Predicted effects of residue replacements in a minibinder

The target was the rRNA small subunit methyltransferase F RNA-binding PUA-like domain-containing protein from Thermodesulfobacteriota.

Target sequence: MQGKFPKKVNEEEKKEIFKYLEDRFGFSPSLFEDYEVLKGVSNFWLFPKTLYLEILTSLEVQTVGLLFLRKVSSYLKPTSAFLQRFGNFATKNIVSLNFQLIEELKKKKKVEINLDLNPGYVILKDEKWVLGCGLYLPGRLFAYLEEKILRNL

Starting binder sequence: MREQIEIALAFLAPAAAALIRKHDGPPKAVEVESRFTVERFRDPKTGKERVSWSLTVRSKRPGGRSPFTVHAVEA

Predicted complex (target, then binder):
């Protein structure tokens, strides 16, 4: 489905987004210095900086760069695609999954588990790869992994 | 207009490739692939011919990664 070309976030909102990513996951804001952040209705995109952006804003788009955050209520949820690309730069709130946890998450998308983490979005990884986004709540871990990733695990 | 859009996307592709090489992490990306297609189609609402553009830039890595993508249609 095509929609209106998204607008750039203002500098204050950009600063708030990168502060969240730094505080929650340890991502340095300098990782993103060569990207624009574009804002749709409830989505945020990383888009390479370009001199030609104004020309592109006349288009209807289905996708525009890398979708990296979704607004969910008052929270910013990182996408699994974002974490797969940038997650190796994270230093906080990373959950390493063993085989048994991966199998249970494939079946039920959640497991009962207690982790020594503050509640919130987390980065899920196995021994080799960052898999995508999860959510930790006291006593439970949810997985928001792409179907393509689940099929290959 | 169409020519300007195609020029803009042509410059965007190498910029995206450079950023993928920088951020896809270690080991360094060995191969970054880009594909650009232009299709003409008839808009079912208006009956008029329109153009869609698709640019995909991806690293060739085990395990796969979501590409950088622009998929766009004339307004």
């Amino acid at each position: 489905m095509q929609g209106k070309f998204p607008k750039k976030v203002n500098e204050e909102e950009k600063k708030e987004i990168f502060k969240y990513l730094e505080d929650r996951f340890g991502f340095s804001p300098s990782l993103f210095e060569d990207y624009e952040v574009l804002k749709g209705v409830s989505n945020f995109w990383l888009f390479p900086k370009t001199l030609y952006l104004e020309i592109l804003t006349s288009l209807e788009v289905q996708t525009v760069g890398l979708l990296f955050l979704r607004k969910v209520s008052s929270y910013l949820k990182p996408t699994s695609a974002f974490l797969q690309r940038f997650g190796n730069f994270a230093t906080k709130n990373i959950v390493s999954l063993n085989f048994q946890l991966i199998e249970e998450l494939k079946k039920k998308k959640k497991v009962e588990i207690n982790l020594d983490l503050n509640p919130g979005y987390v980065i899920l990884k196995d021994e080799k790869w960052v898999l995508g986004c999860g959510l930790y709540l006291p006593g439970r871990l949810f997985a928001y992994l792409e179907e393509k990733i689940l099929r290959n695990l | 207009m169409r020519e300007q859009i195609e020029i803009a996307l042509a410059f965007l592709a190498p910029a995206a490739a450079a950023l993928i090489r920088k951020h896809d992490g270690p080991p360094k990306a060995v191969e970054v692939e880009s594909r650009f297609t232009v299709e003409r189609f008839r808009d079912p609402k208006t009956g008029k011919e329109r153009v869609s553009w698709s640019l995909t830039v991806r690293s060739k890595r085990p395990g796969g990664r979501s590409p950088f993508t622009v998929h766009a249609v004339e307004a």

Every structure and outcome described here reflects a computed view of the interface, and none was measured in the laboratory.

Round 1 considered Lys22→Asp in the binder's helix, which was predicted to worsen binding greatly. Lys22 had formed salt bridges with the target's Glu33 and Asp34. Asp22 instead paired with target Arg85 and touched Phe86, and the binder shifted its pose. Reversing the charge beside an acidic patch probably cost more than the new pairing returned. The starting design remained the running best.

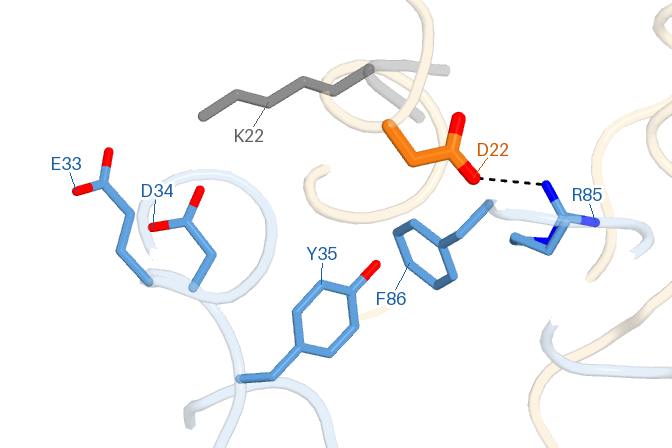
Lys22→Asp near target Glu33, Asp34, Arg85 and Phe86, with the old side chain in gray, the new one in orange and target residues in blue. Throughout, dashed lines are the polar contacts of just the one model drawn; the text follows the consensus of the predictions, so the two can differ.

In round 2, binding was evaluated for Leu19→Phe, which hurt it in the prediction. Leu19, on the helix, had rested against the target's Asp34, Tyr35 and Pro48. The phenylalanine kept Tyr35 and reached Leu66 but left the others, while binder His23 lost its hydrogen bond to the backbone of target Leu31. The larger, rigid ring may have fitted poorly enough to disturb the next helical turn. Leu19 was retained.

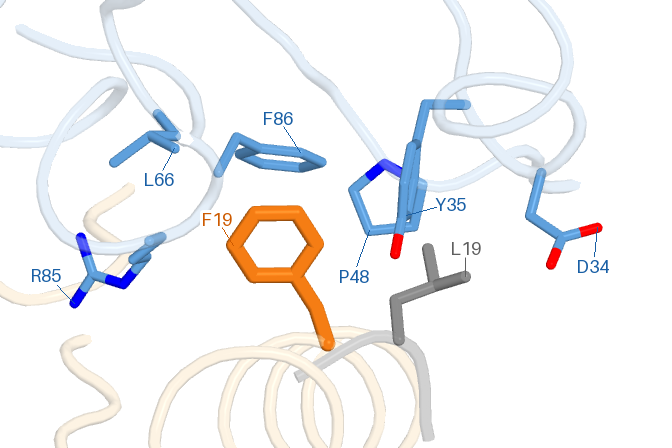
Leu19→Phe among target Asp34, Tyr35, Pro48 and Leu66.

For predicted binding, the round 3 combination Ser66→Asp/His71→Gln/Ala72→Pro was very harmful. In a binder loop, Asp66 kept the serine's contacts with target Ala81 and Arg85 but brought a negative charge close to Glu146. On the third strand, Gln71 still paired with the backbone of target Gln62 and Thr63, and Pro72 still touched Leu59. Binder Arg50 lost its salt bridge to target Glu60, and binder Trp53 left Leu59. Charge repulsion and the poor fit of proline in a strand were both plausible causes. None of these replacements was kept.

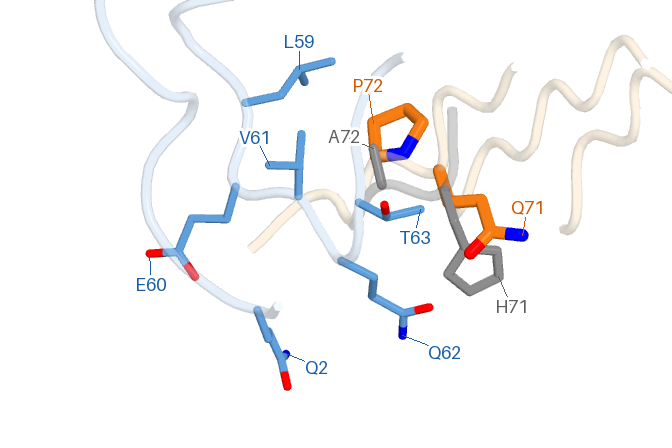
His71→Gln/Ala72→Pro alongside target Leu59, Glu60, Val61, Gln62 and Thr63.

In round 4, Leu12→Val was beneficial for modelled binding. The helical leucine had contacted the target's Phe47 and Pro48. Valine kept only Phe47, but Val70 on the binder's third strand now reached that ring too. A shorter hydrophobic side chain may have let helix and strand settle more closely around it. This variant became the running best.

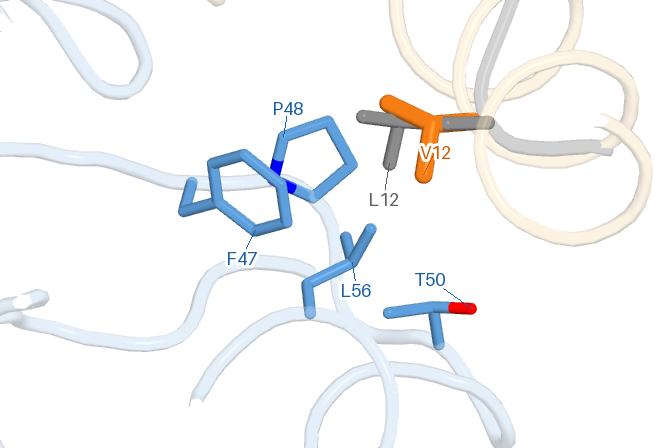
Leu12→Val near target Phe47, Pro48, Thr50 and Leu56.

In the round 5 model, Leu9→Asn appeared to leave the binder worse at binding the target. Leu9 had lain against target Leu56, whereas asparagine found no consistent partner. Nearby, binder Ile5 and Ala8 lost hydrophobic contacts, although binder Gln4 gained some and formed a hydrogen bond to target Ser58. A polar amide was probably a poor match for this nonpolar surface, and the replacement was dropped.

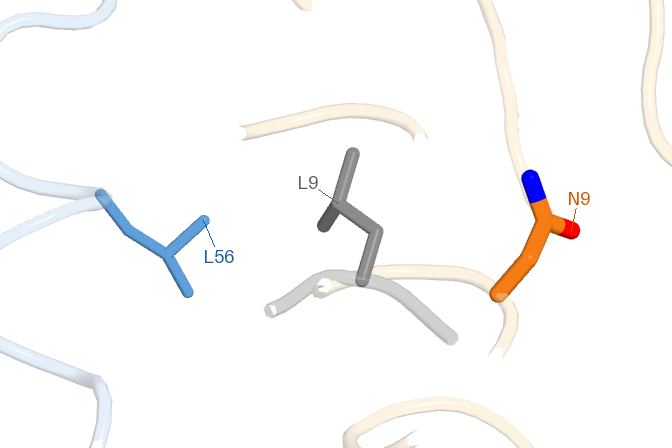
Leu9→Asn opposite target Leu56.

Round 6 considered Ala15→Glu, which left predicted binding about the same. The helical alanine had only grazed target Pro48, while glutamate reached Thr50 and formed a hydrogen bond with it. However, binder Val12 lost contact with target Phe47, and binder Asp24 lost its salt bridge to target Arg85. The gains and losses may have cancelled, and the running best was unchanged.

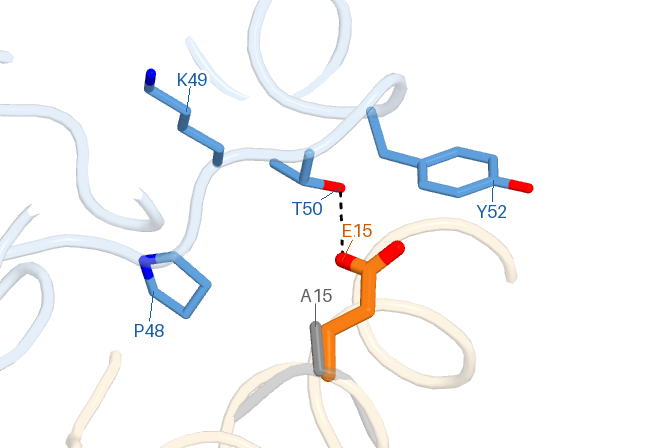
Ala15→Glu beside target Pro48, Lys49, Thr50 and Tyr52.

In round 7, binding was evaluated for Ala15→Gly/Arg50→Met/Ser66→Asp, which hurt it severely in the model. Gly15 stayed at the fringe of target Pro48, though glycine generally destabilizes helices. Met50, on the second strand, could not reproduce the arginine's salt bridge with target Glu60. Asp66 again sat near the like charge of target Glu146. Any of these could have contributed, and all were discarded.

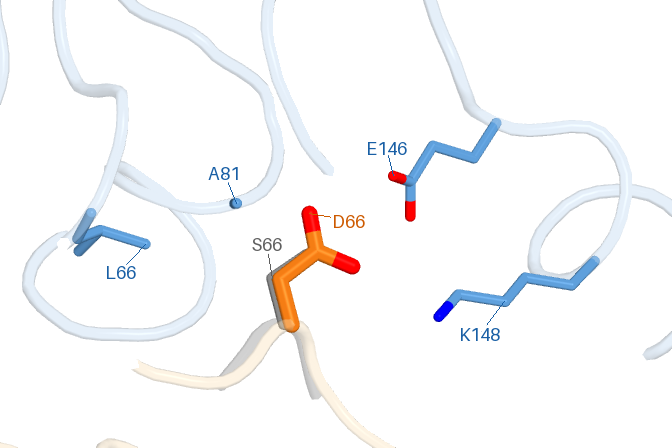
Ser66→Asp near target Leu66, Ala81, Glu146 and Lys148.

For computed binding, Thr69→Asn/His71→Ser/Glu74→Leu in round 8 was strongly harmful. The backbone pairing of the binder's third strand with target Gln62, Thr63 and Gly65 survived. However, Asn69 lacked the threonine's hydrogen bond to target Thr63, and Ser71 lacked the histidine's packing against it. Leu74, like the glutamate before it, only brushed the target near Leu59. Backbone pairing alone therefore seemed insufficient, although the individual effects were not separated. The running best stood.

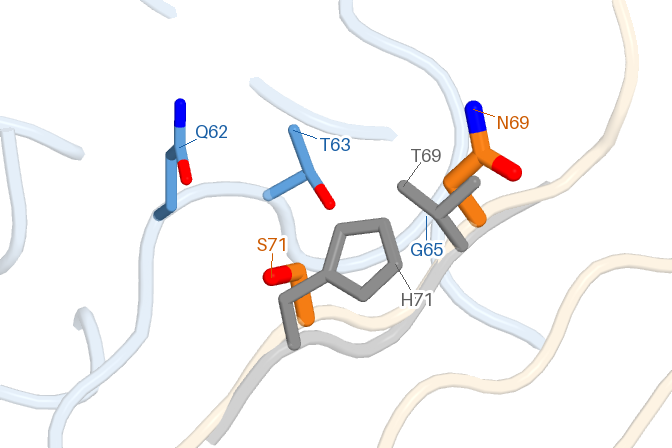
Thr69→Asn/His71→Ser facing target Gln62, Thr63 and Gly65.

In round 9, Ala8→Pro was highly detrimental to predicted binding. Ala8 had fitted against the target's Tyr52 and Leu56, but the proline variant could not be placed reliably on the target. Proline lacks the backbone NH needed for helical hydrogen bonding and probably distorted this contact face. Alanine was retained.

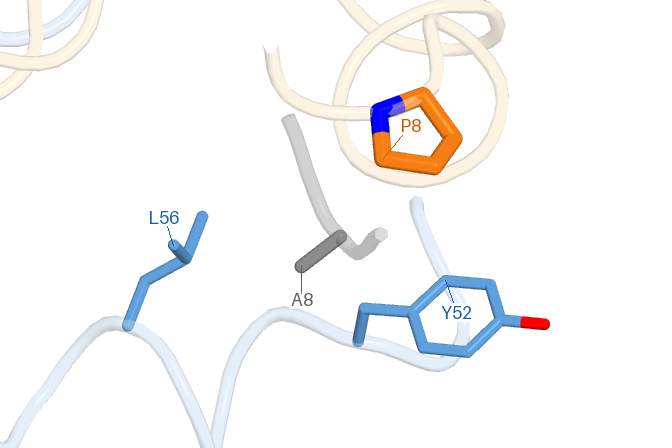
Ala8→Pro near target Tyr52 and Leu56, with the variant overlaid on the earlier design's pose.

In the round 10 model, Arg65→Lys appeared to leave the binder no better or worse at binding. The loop arginine had touched target Gln84 and formed a hydrogen bond to its backbone. Lysine lay against target Arg85 instead, and binder Lys22 regained a salt bridge with target Glu33. The Gln84 hydrogen bond thus seemed dispensable, but the replacement was not carried forward.

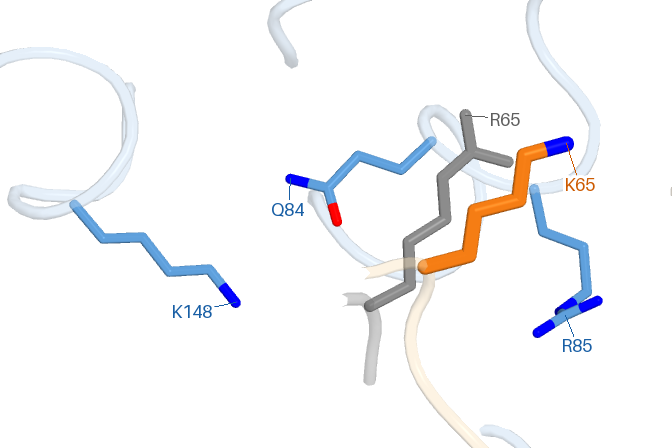
Arg65→Lys near target Gln84, Arg85 and Lys148.

Round 11 considered Ile20→Ser, which was predicted to worsen binding greatly. Ile20 had made only marginal contact with target Arg85, yet the variant had no dependable bound position. The contacts did not explain so large an effect. The isoleucine may have supported the binder's own fold in a way that a small polar residue could not, and it was kept.

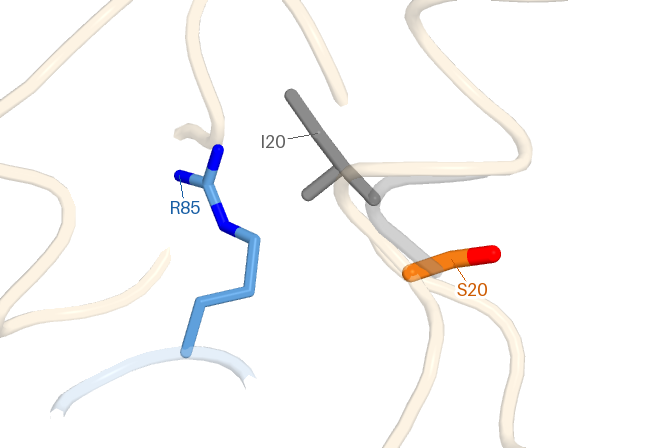
Ile20→Ser beside target Arg85, with the variant overlaid on the earlier design's pose.

In round 12, binding was evaluated for Leu19→Arg/His23→Asn/Asp24→Gly, which hurt it badly in the prediction. Leu19 had contacted target Tyr35 and Pro48, and Asp24 had paired with target Arg85. His23 had nestled among the target's Leu31, Tyr35, Phe86 and Phe89, with hydrogen bonds to Tyr35 and the Leu31 backbone. No trustworthy complex emerged for the variant. Altering nonpolar packing, hydrogen bonding and charge together probably removed an anchor at this end of the helix. The set was rejected.

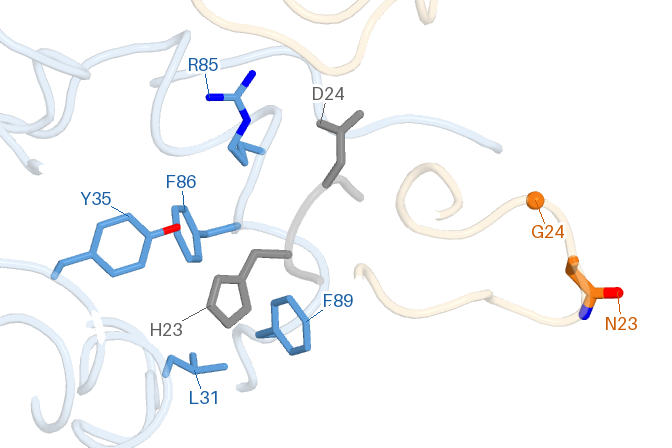
His23→Asn/Asp24→Gly near target Leu31, Tyr35, Arg85, Phe86 and Phe89, with the variant overlaid on the earlier design's pose.

For modelled binding, Phe11→Gln/His23→Asp/Val38→Ile in round 13 was very harmful. Gln11 still touched target Tyr52, though without an aromatic ring, and position 38 on the first strand stayed off the interface. Asp23 kept the hydrogen bond to target Tyr35 and the contact with Phe86 but lost Leu31 and Phe89. A short, charged side chain in this aromatic pocket was a likely liability, although its effect was not isolated. The running best was unchanged.

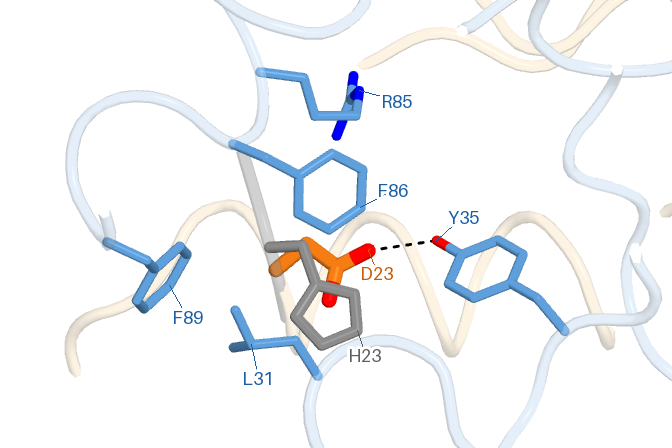
His23→Asp among target Leu31, Tyr35, Arg85, Phe86 and Phe89.

In round 14, Asp24→Tyr was strongly detrimental to predicted binding. Tyrosine rested against target Arg85 but could not replace the aspartate's salt bridge. Binder His23 also lost target Phe89, and binder Arg65 lost its hydrogen bond to target Gln84. Because the salt bridge had lapsed in round 6 without a net penalty, the ring's bulk may have mattered as well as the missing charge. Asp24 was retained.

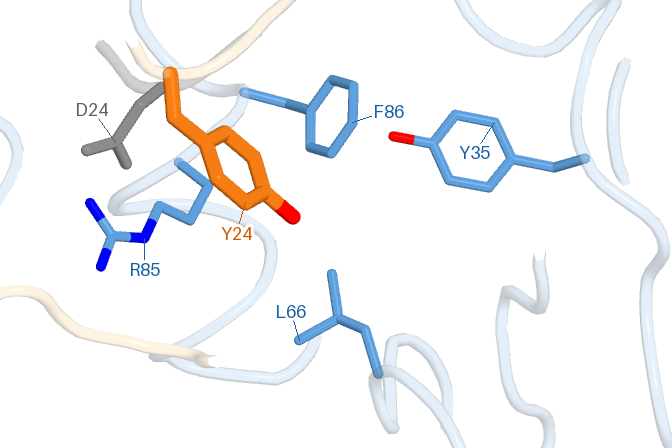
Asp24→Tyr near target Tyr35, Leu66, Arg85 and Phe86.

In the round 15 model, His71→Gln alone appeared to make no real difference to binding. Glutamine preserved the histidine's backbone hydrogen bonds with target Gln62 and Thr63 and its packing against Thr63, which probably explained the tolerance. This suggested that the loss in round 3 had come mainly from Asp66, Pro72 or both. His71 stayed in the running best.

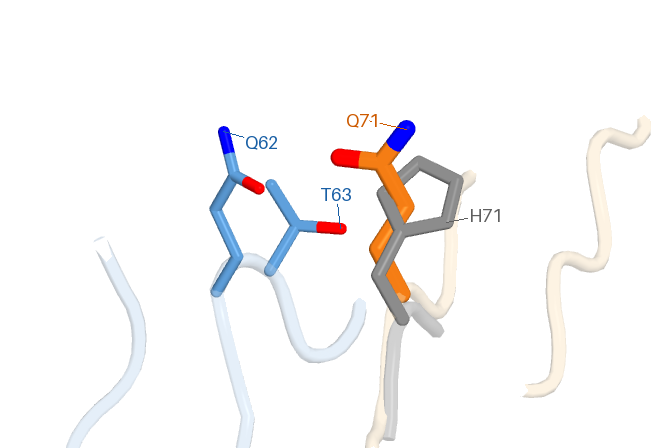
His71→Gln opposite target Gln62 and Thr63.

Round 16 considered Leu9→Phe/Lys22→Tyr/Ala72→Glu, which was expected to worsen binding greatly. The original residues had contacted target Leu56, Asp34 and Leu59, respectively, whereas the variant could not be positioned with any certainty. The set added bulk at a hydrophobic contact, removed a favorable positive charge and put an acid where alanine had met a leucine. Their shares of the loss were unresolved, and none was kept.

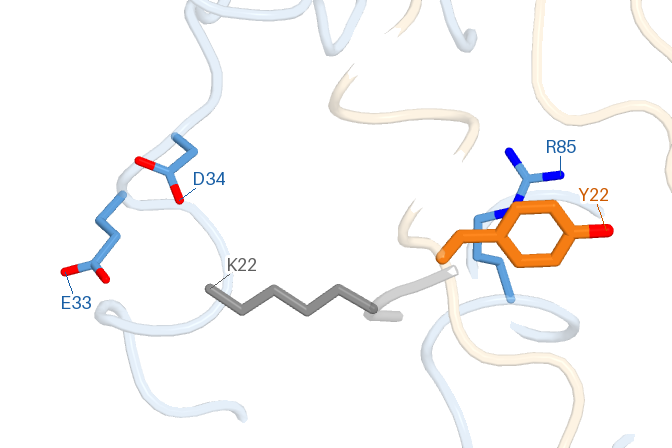
Lys22→Tyr near target Glu33, Asp34 and Arg85, with the variant overlaid on the earlier design's pose.

In round 17, binding was evaluated for Ala15→Glu/Gly64→Glu/Ser66→Ala, which helped it in the prediction. Glu15 again formed a hydrogen bond with target Thr50. In the loop, Gly64 had scarcely reached target Lys148, but Glu64 formed a salt bridge with it and also lay against Ile149. Ala66 kept the backbone hydrogen bond to target Arg85 and touched Ala81. Binder Pro62 gained contact with target Trp129, while binder Arg65 lost its bond to target Gln84. Since Ala15→Glu alone had been neutral, the gain probably involved the loop replacements, which were not tested separately. This variant became the running best.

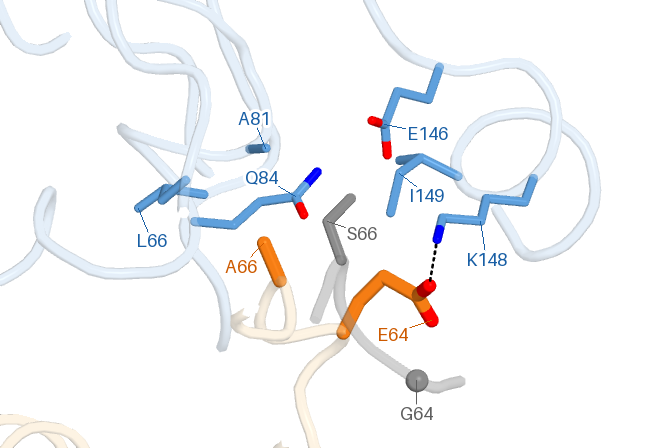
Gly64→Glu/Ser66→Ala near target Ala81, Gln84, Glu146, Lys148 and Ile149.

The best design overall carried Leu12→Val/Ala15→Glu/Gly64→Glu/Ser66→Ala. Its interface was modelled with confidence, and its predicted binding was far better than that of the starting design.

Final binder sequence: MREQIEIALAFVAPEAAALIRKHDGPPKAVEVESRFTVERFRDPKTGKERVSWSLTVRSKRPGERAPFTVHAVEA

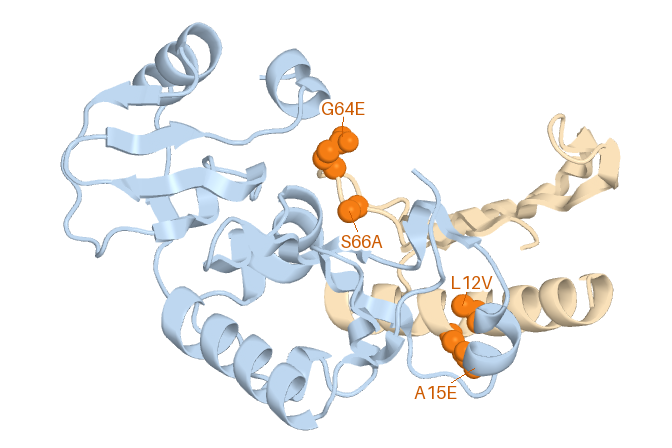
The whole final complex, with the target in pale blue, the binder in pale orange and side chains that differ from the start as orange spheres.

Overall, the predictions favored an unbroken binder helix with modestly sized nonpolar side chains: Ala8 and Leu9 against target Leu56, valine at position 12 near target Phe47 and Thr50, and Leu19 against target Tyr35 and Pro48, followed by Ile20. At the helix end, they favored Lys22 facing the target's Glu33 and Asp34, His23 in its aromatic pocket, and Asp24 facing its Arg85. The favored design also paired its third strand with the target backbone between Glu60 and Gly65, with Thr69 and either histidine or glutamine at position 71 engaging target Thr63. In the loop, an acid at position 64 facing target Lys148 was favored together with a small, uncharged residue at 66, while position 65 accepted arginine or lysine.

The predictions disfavored proline at binder position 8, small polar residues at 9 and 20, large rings at 19 and 24, and an acid at 22. On evidence from combined replacements only, they also argued against aspartate at 23 or 66, proline or glutamate at 72, and giving up the salt bridge between binder Arg50 and target Glu60.